# Reshaping a nanobody against a dioxygenase ferredoxin

The target was the ferredoxin subunit of a bifunctional 3-phenylpropionate/cinnamic acid dioxygenase from Chloroflexota, and the binder was a 118-residue nanobody.

Target: MYQKIGHLNDFKNNQIVTYFYDDREILTVKIQDEIFAVDNICSHAEEQLCEGAVIENEIECPRHGARFNLKTGEATEGPALLPIDTFNIKMSDNGDILIES

Starting nanobody: QVQLQESGGGLVQAGGSLRLSCAGSGRTLSGFAMAWFRQAPGKEREFVSSIRMSNGRTVYRDSVKGRFTIARDNAANAVYLQMNSLKPEDTAVYYCAAFDGELDFNYWGQGTQVTVSS

A model of the two together, with the target as the first chain:
């Protein structure tokens, strides 16, 4: 089941948008025509990833430089060894951003 | 300093179940992210599952979703991995690990062997 959490227009001036869904902070990142959704809380330290930087297909935590692959959630660089959650996202024809529950 | 001791490994038939336990001593585990990793002969150690001890949030490797369940017990200072529908591919040494992101330390157990026969 998919539920609307936002709209493509939310990304007009921002590559990173944070949504709240099911008591989770969801980091969404638009790269070209794809949108990726991961947990906004770094697995290494409980920092918000939305404060970090997107580098290619990875998000870098601002505190300790841990990096995570946005597609898989896997830790790729720095001190983190634990992955973060990912979420299934799709866009509807009218630009709605939908998350799978 | 925390010490981790795994138990519950063994030999099991394919399709069977095992429950691994990881007991912590020296410090409470309530401040850690706890995880299970596994390593098969000739392969690199790989992530299996994790749980944030403070809030119970879990993550699973895709290949074990729906079959394995990680659980915490803060009162017993322990974490568990319930492994159902086991496959020969799940054969590995399973390690418990504790991660303290604030101090950038991690601690590892000695591992427990899981062997799944066909």
């Amino acid at each position: 089941m998919y539920q609307k959490i936002g709209h493509l227009n939310d990304f007009k001036n921002n590559q990173i948008v944070t949504y709240f869904y099911d008591d989770r902070e969801i980091l969404t990142v638009k790269i070209q025509d794809e949108i990726f959704a991961v947990d906004n809380i770094c697995s290494h330290a409980e920092e918000q990833l939305c404060e970090g930087a997107v580098i290619e297909n990875e998000i870098e935590c601002p505190r300790h430089g841990a990096r995570f692959n946005l597609k898989t959630g896997e830790a790729t660089e720095g001190p983190a060894l634990l992955p973060i959650d990912t979420f299934n996202i799709k866009m509807s024809d009218n630009g709605d951003i939908l998350i799978e529950s | 300093q925390v010490q981790l001791q795994e138990s519950g490994g063994g030999l099991v038939q394919a399709g069977g179940s095992l429950r691994l336990s990881c007991a912590g001593s020296g410090r409470t585990l309530s401040g850690f992210a706890m995880a299970w990793f596994r390593q098969a002969p000739g392969k690199e150690r790989e992530f299996v599952s994790s749980i944030r001890m403070s809030n119970g949030r879990t993550v699973y490797r895709d290949s074990v979703k729906g079959r394995f369940t990680i659980a915490r017990d803060n009162a017993a200072n322990a974490v568990y991995l319930q492994m159902n529908s086991l496959k020969p591919e799940d054969t590995a040494v399973y390690y418990c690990a504790a991660f303290d992101g604030e101090l950038d330390f991690n601690y590892w157990g000695q591992g427990t062997q899981v062997t799944v026969s066909s």

Numbering is sequential along each chain, with no antibody scheme. All structures and binding effects here were computed, not measured in a laboratory.

The nanobody started out sitting mostly on target loops. Its framework Phe37 and Phe47, CDR2 Ser50 and CDR3 Phe99 gathered around target Leu82 and its neighbors. In CDR3, Gly101 and Asp104 hydrogen-bonded to target His44. In CDR2, Arg52 formed a salt bridge with target Glu46 and a hydrogen bond to the Ser43 backbone, while Arg57 lay against the like-charged target Arg24.

Each mutant was compared with the parent sequence, meaning the best design up to that point.

## 1. p.Gly101Met

This CDR3 replacement was predicted to bind worse. Glycine had shared a backbone-to-backbone hydrogen bond with target His44. With methionine, no reliable binding pose emerged, leaving the cause unclear.

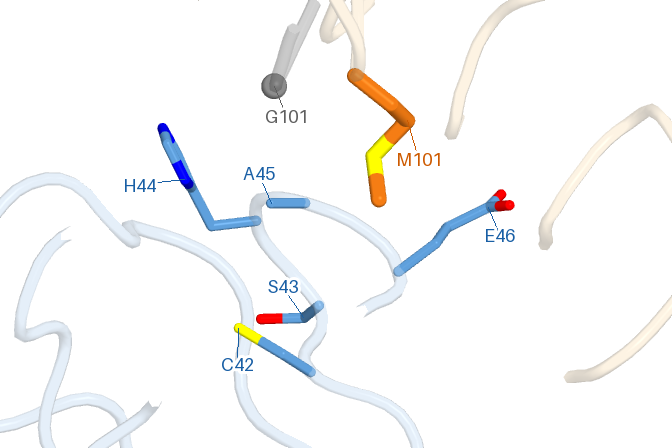
p.Gly101Met near target Ser43, His44 and Glu46, with the old side chain gray, the new one orange and target residues blue. Only one of the repeated predictions is pictured each time, with dashes for its possible hydrogen bonds; the text goes by what most predictions agree on, which may be fewer bonds.

## 2. p.Phe99His

Histidine at this CDR3 position came out behind in the prediction. Phenylalanine had rested against target Leu81 and Leu82, and the mutant could not be placed with confidence. Losing that hydrophobic contact may have gone uncompensated here.

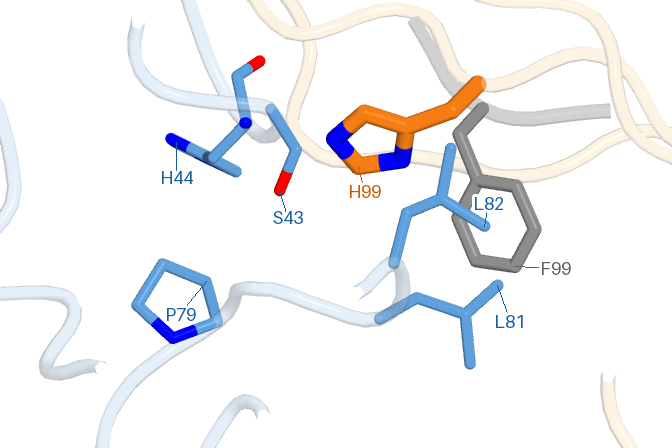
p.Phe99His with target His44, Leu81 and Leu82.

## 3. p.Arg57Trp, p.Val59Ile and p.Gly101Phe

Two CDR2 replacements and one in CDR3 left predicted binding about level. Trp57 lay against target Arg24 without the charge repulsion, Ile59 turned a glancing contact into packing along Pro83 to Asp85, and Phe101 covered Ser43, His44 and Glu46. However, binder Arg52 lost its salt bridge and hydrogen bond, perhaps cancelling those gains. The parent sequence stayed.

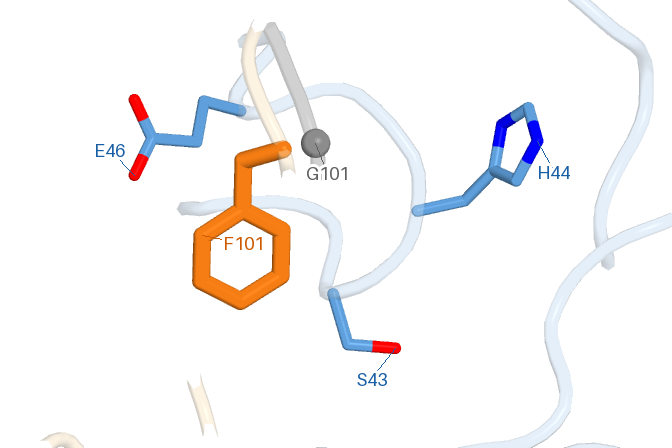
p.Gly101Phe beside target Ser43, His44 and Glu46, with the old binder laid onto the new pose.

## 4. p.Asn106Asp

Adding this negative charge to CDR3 made little difference to the prediction. Neither side chain held a steady target contact, and the replacement was not kept.

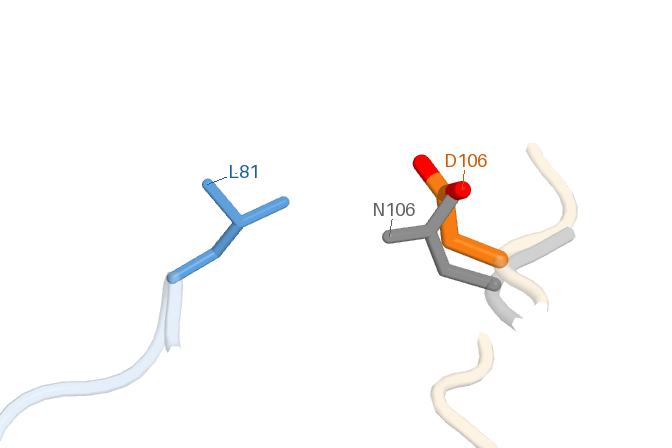
p.Asn106Asp near target Leu81.

## 5. p.Asp104Leu

Predicted binding was essentially unchanged by this CDR3 replacement. Leucine traded the hydrogen bond to target His44 for contact with His44, His64 and Pro79, while binder Arg52 lost its bond to the Ser43 backbone. The exchange apparently broke even, and the parent sequence stood.

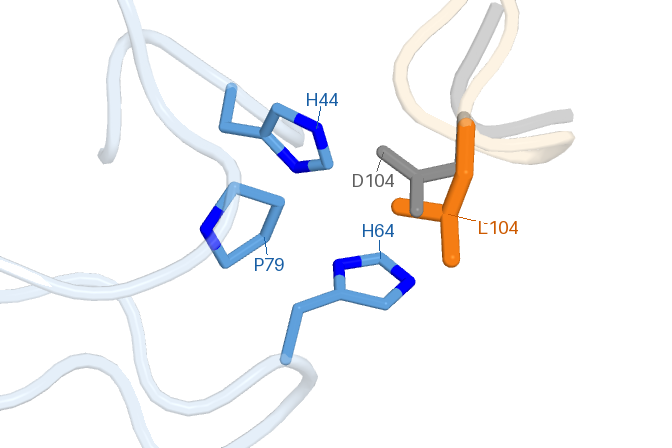
p.Asp104Leu with target His44, His64 and Pro79.

## 6. p.Phe99His, p.Gly101Phe and p.Asn106Asp

Together, these CDR3 replacements came out far ahead in the prediction, and the mutant became the parent sequence. His99 left the target leucines to lie against His44 and hydrogen-bond to its backbone. Phe101 gave up glycine's backbone bond but covered target His44 and Glu46. Asp106 and framework Trp108 now reached target Leu81, and binder Val59 met Asp85, although Arg52 lost its Ser43 bond.

None of these replacements had helped in earlier mutants, which suggests cooperation: His99 may have been able to serve His44 because other residues took over at Leu81.

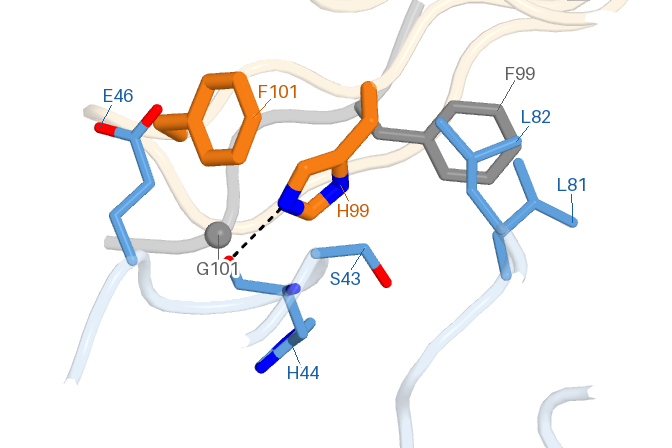
p.Gly101Phe and p.Phe99His with target His44, Glu46, Leu81 and Leu82.

## 7. p.Ser30Asp, p.Phe101Tyr and p.Leu103Arg

This mutant, altered in CDR1 and CDR3, was predicted to bind worse. Tyr101 kept the ring contacts and added a hydrogen bond to the target Ser43 backbone, but binder Ser50 lost touch with Leu82. Positions 30 and 103 had no steady target contact before or after. No single replacement could be blamed.

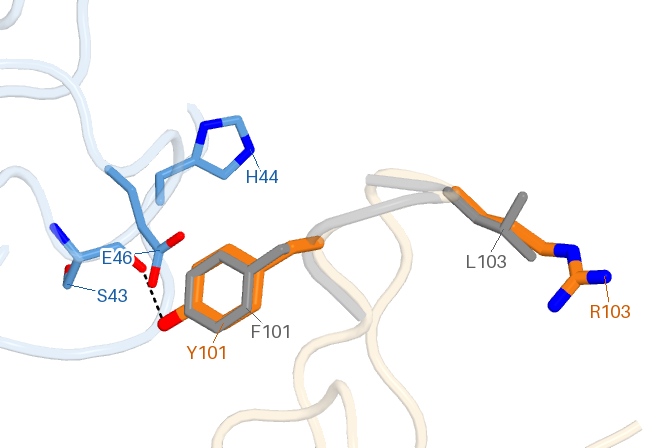
p.Phe101Tyr and p.Leu103Arg with target Ser43, His44 and Glu46.

## 8. p.His99Phe

Restoring phenylalanine was expected to hurt badly. No dependable pose remained, and this ring cannot make histidine's hydrogen bond to the target His44 backbone. His99, unfavorable alone, thus appeared essential alongside Phe101 and Asp106.

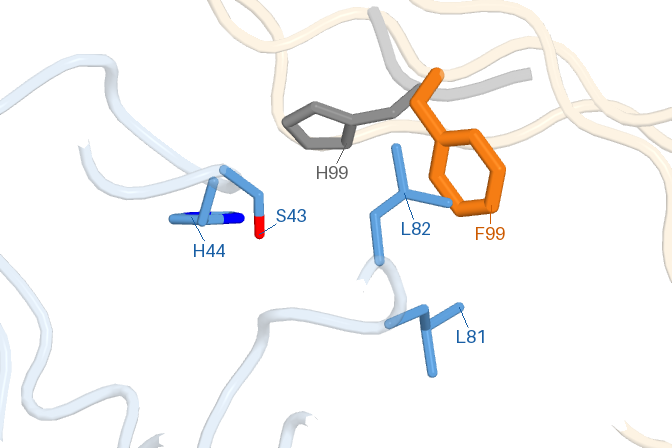
p.His99Phe with target His44, Leu81 and Leu82.

## 9. p.Asp104Leu

Tried again in the altered CDR3, leucine was predicted to bind better and was carried forward. It exchanged the hydrogen bond to target His44 for nonpolar contact with His44 and Ala45. Unlike in mutant 5, binder Arg52 had no Ser43 bond left to lose, and His99 now bonded to His44, perhaps making aspartate dispensable.

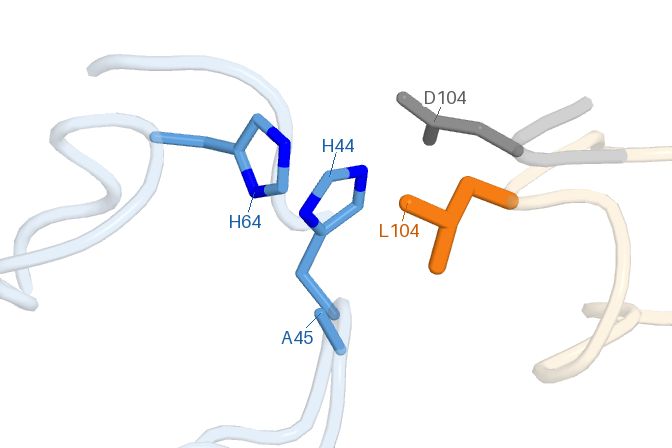
p.Asp104Leu with target His44, Ala45 and His64.

## 10. p.Ala33Pro, p.Arg57Glu and p.Asp106Val

With a replacement in each CDR, predicted binding was much weaker. Ala33 had grazed target Leu82, Arg57 had adjoined Arg24, and Asp106 had touched Leu81. Glutamate might seem a natural partner for Arg24, but the target also carries Asp22 and Asp23 there. Without a trustworthy pose, this could not be separated from proline's backbone constraint or the loss of Asp106.

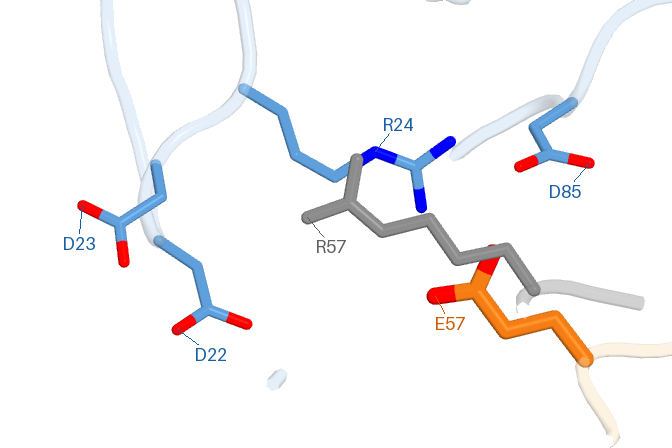
p.Arg57Glu near target Asp22, Asp23, Arg24 and Asp85.

## 11. p.Ala35Tyr, p.Arg52Phe and p.His99Leu

These replacements, again spanning the CDRs, fell far behind in the prediction. No convincing complex formed. Phe52 could not keep the salt bridge to target Glu46, nor Leu99 the hydrogen bond to His44, and Tyr35 added bulk where alanine had just brushed Leu82. Any of these could have contributed.

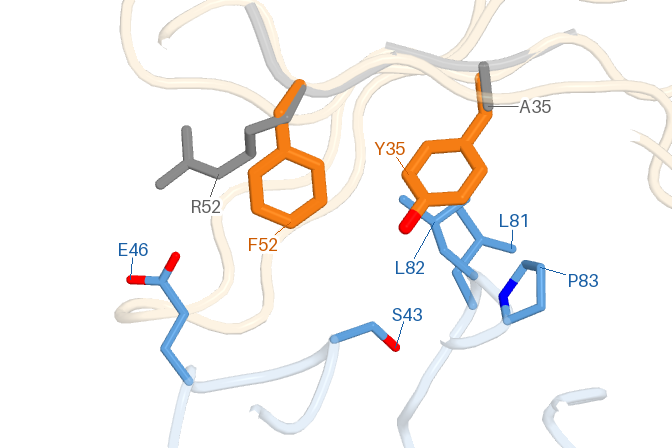
p.Arg52Phe and p.Ala35Tyr near target Glu46 and Leu82, with the mutant laid onto the earlier design's pose.

## 12. p.Val59Ile

This CDR2 replacement was expected to help, and it joined the parent sequence. Valine had rested against target Asp85, whereas isoleucine also reached Pro83 and Ile84. Its extra carbon probably filled space along that largely nonpolar stretch, a benefit that other changes may have masked in mutant 3.

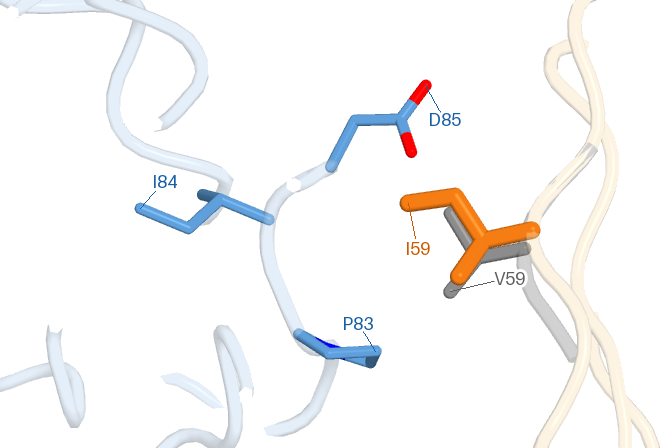
p.Val59Ile with target Pro83, Ile84 and Asp85.

## 13. p.Ala97Lys

Lysine at the base of CDR3 made predicted binding far weaker. Alanine had only skimmed target Leu81. Lysine pressed against Leu81 and Leu82, while binder Asp106 and Trp108 lost their hold on Leu81. A long, charged side chain probably fitted this hydrophobic spot poorly and displaced better partners.

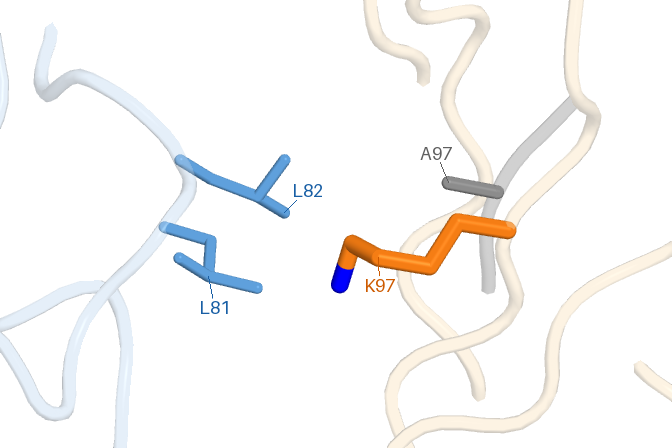
p.Ala97Lys with target Leu81 and Leu82.

## 14. p.Arg52Lys

This conservative CDR2 replacement came out roughly even in the prediction. Lysine preserved the salt bridge to target Glu46, although binder Phe101 lost contact with His44. Positive charge seemed to matter more than which residue supplied it. Arginine was retained.

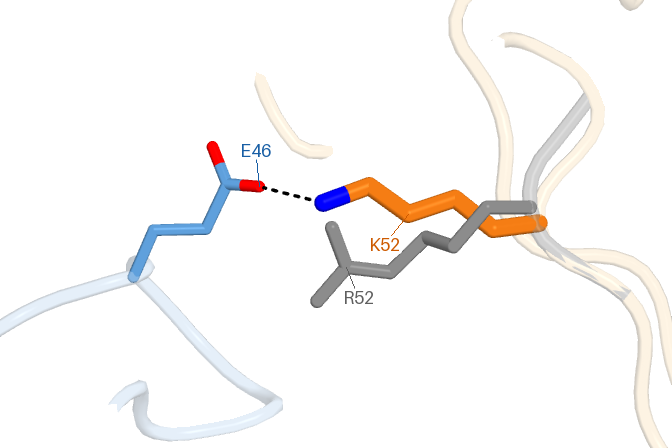
p.Arg52Lys with target Glu46.

## 15. p.Ala35Leu, p.Arg57Glu and p.Asp106Ala

The mutant carrying these replacements, one per CDR, was predicted to bind far worse. Its placement was uncertain. It enlarged a residue beside target Leu82, reversed the charge facing Arg24 and trimmed a side chain touching Leu81. Like mutant 10, it changed positions 57 and 106 together, so neither could be singled out.

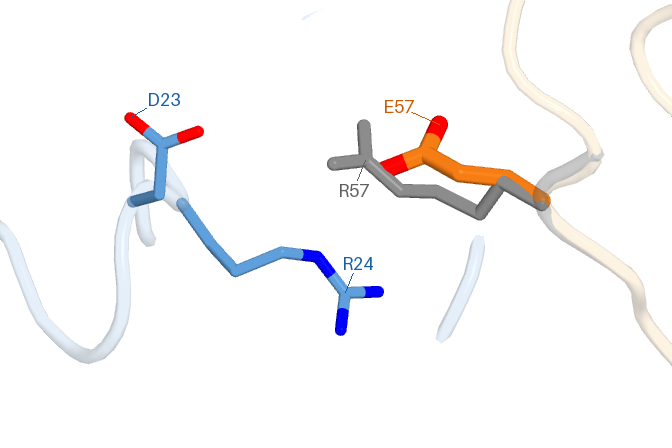
p.Arg57Glu near target Asp23 and Arg24, with the mutant laid onto the earlier design's pose.

## 16. p.His99Asn

Asparagine at this CDR3 position left predicted binding much weaker, with no well-defined pose. It can form hydrogen bonds but lacks the ring that lay against target His44. Together with mutant 8, this suggested that the position needed both histidine's shape and its polarity.

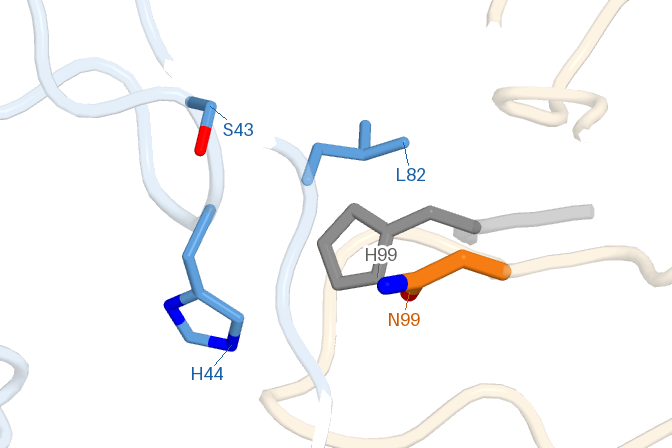
p.His99Asn with target Ser43, His44 and Leu82.

## 17. p.Leu104Arg

This CDR3 replacement was expected to hurt considerably. Arginine kept leucine's contacts with target His44 and Ala45 and added His64, but brought its charge close to target Arg63. Repulsion plausibly outweighed the added contact.

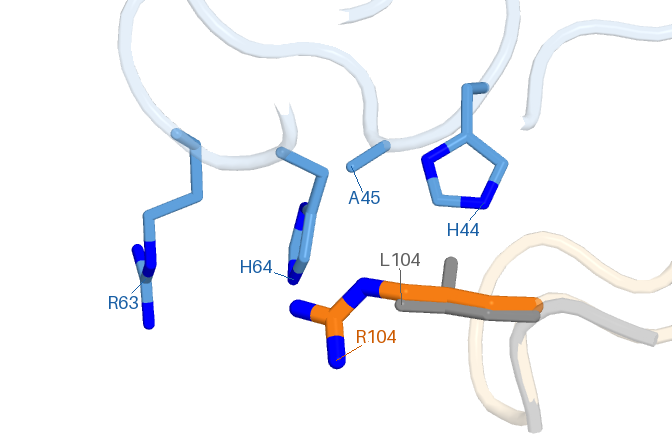
p.Leu104Arg with target His44, Ala45, Arg63 and His64.

## What the predictions favor

The best design was mutant 12, carrying p.Val59Ile, p.Phe99His, p.Gly101Phe, p.Asp104Leu and p.Asn106Asp. It had a confidently modelled interface and was predicted to bind far better than the starting nanobody.

Final nanobody: QVQLQESGGGLVQAGGSLRLSCAGSGRTLSGFAMAWFRQAPGKEREFVSSIRMSNGRTIYRDSVKGRFTIARDNAANAVYLQMNSLKPEDTAVYYCAAHDFELLFDYWGQGTQVTVSS

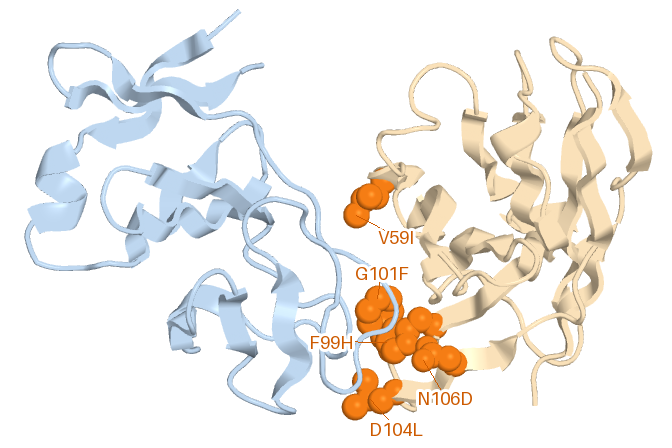
The final complex, with the target pale blue, the binder pale orange and side chains that differ from the start as orange spheres.

Around target His44, the predictions favor a cooperative CDR3: hydrogen-bonding histidine at 99, phenylalanine at 101 and nonpolar leucine at 104. Along target Leu81 to Asp85, they favor hydrophobic cover from binder Phe37, Phe47, Ile59 and Trp108. Asp106 also touched Leu81, though its own contribution was unresolved. Opposite target Glu46, binder position 52 appears to want a positive charge, from arginine or lysine.

The predictions argue against replacing His99 once its partners are present, crowding the target leucines with lysine at 97, or placing a positive charge at 104 near target Arg63. Glutamate at 57 and larger residues at 35 also warrant caution, although they appeared only alongside other replacements.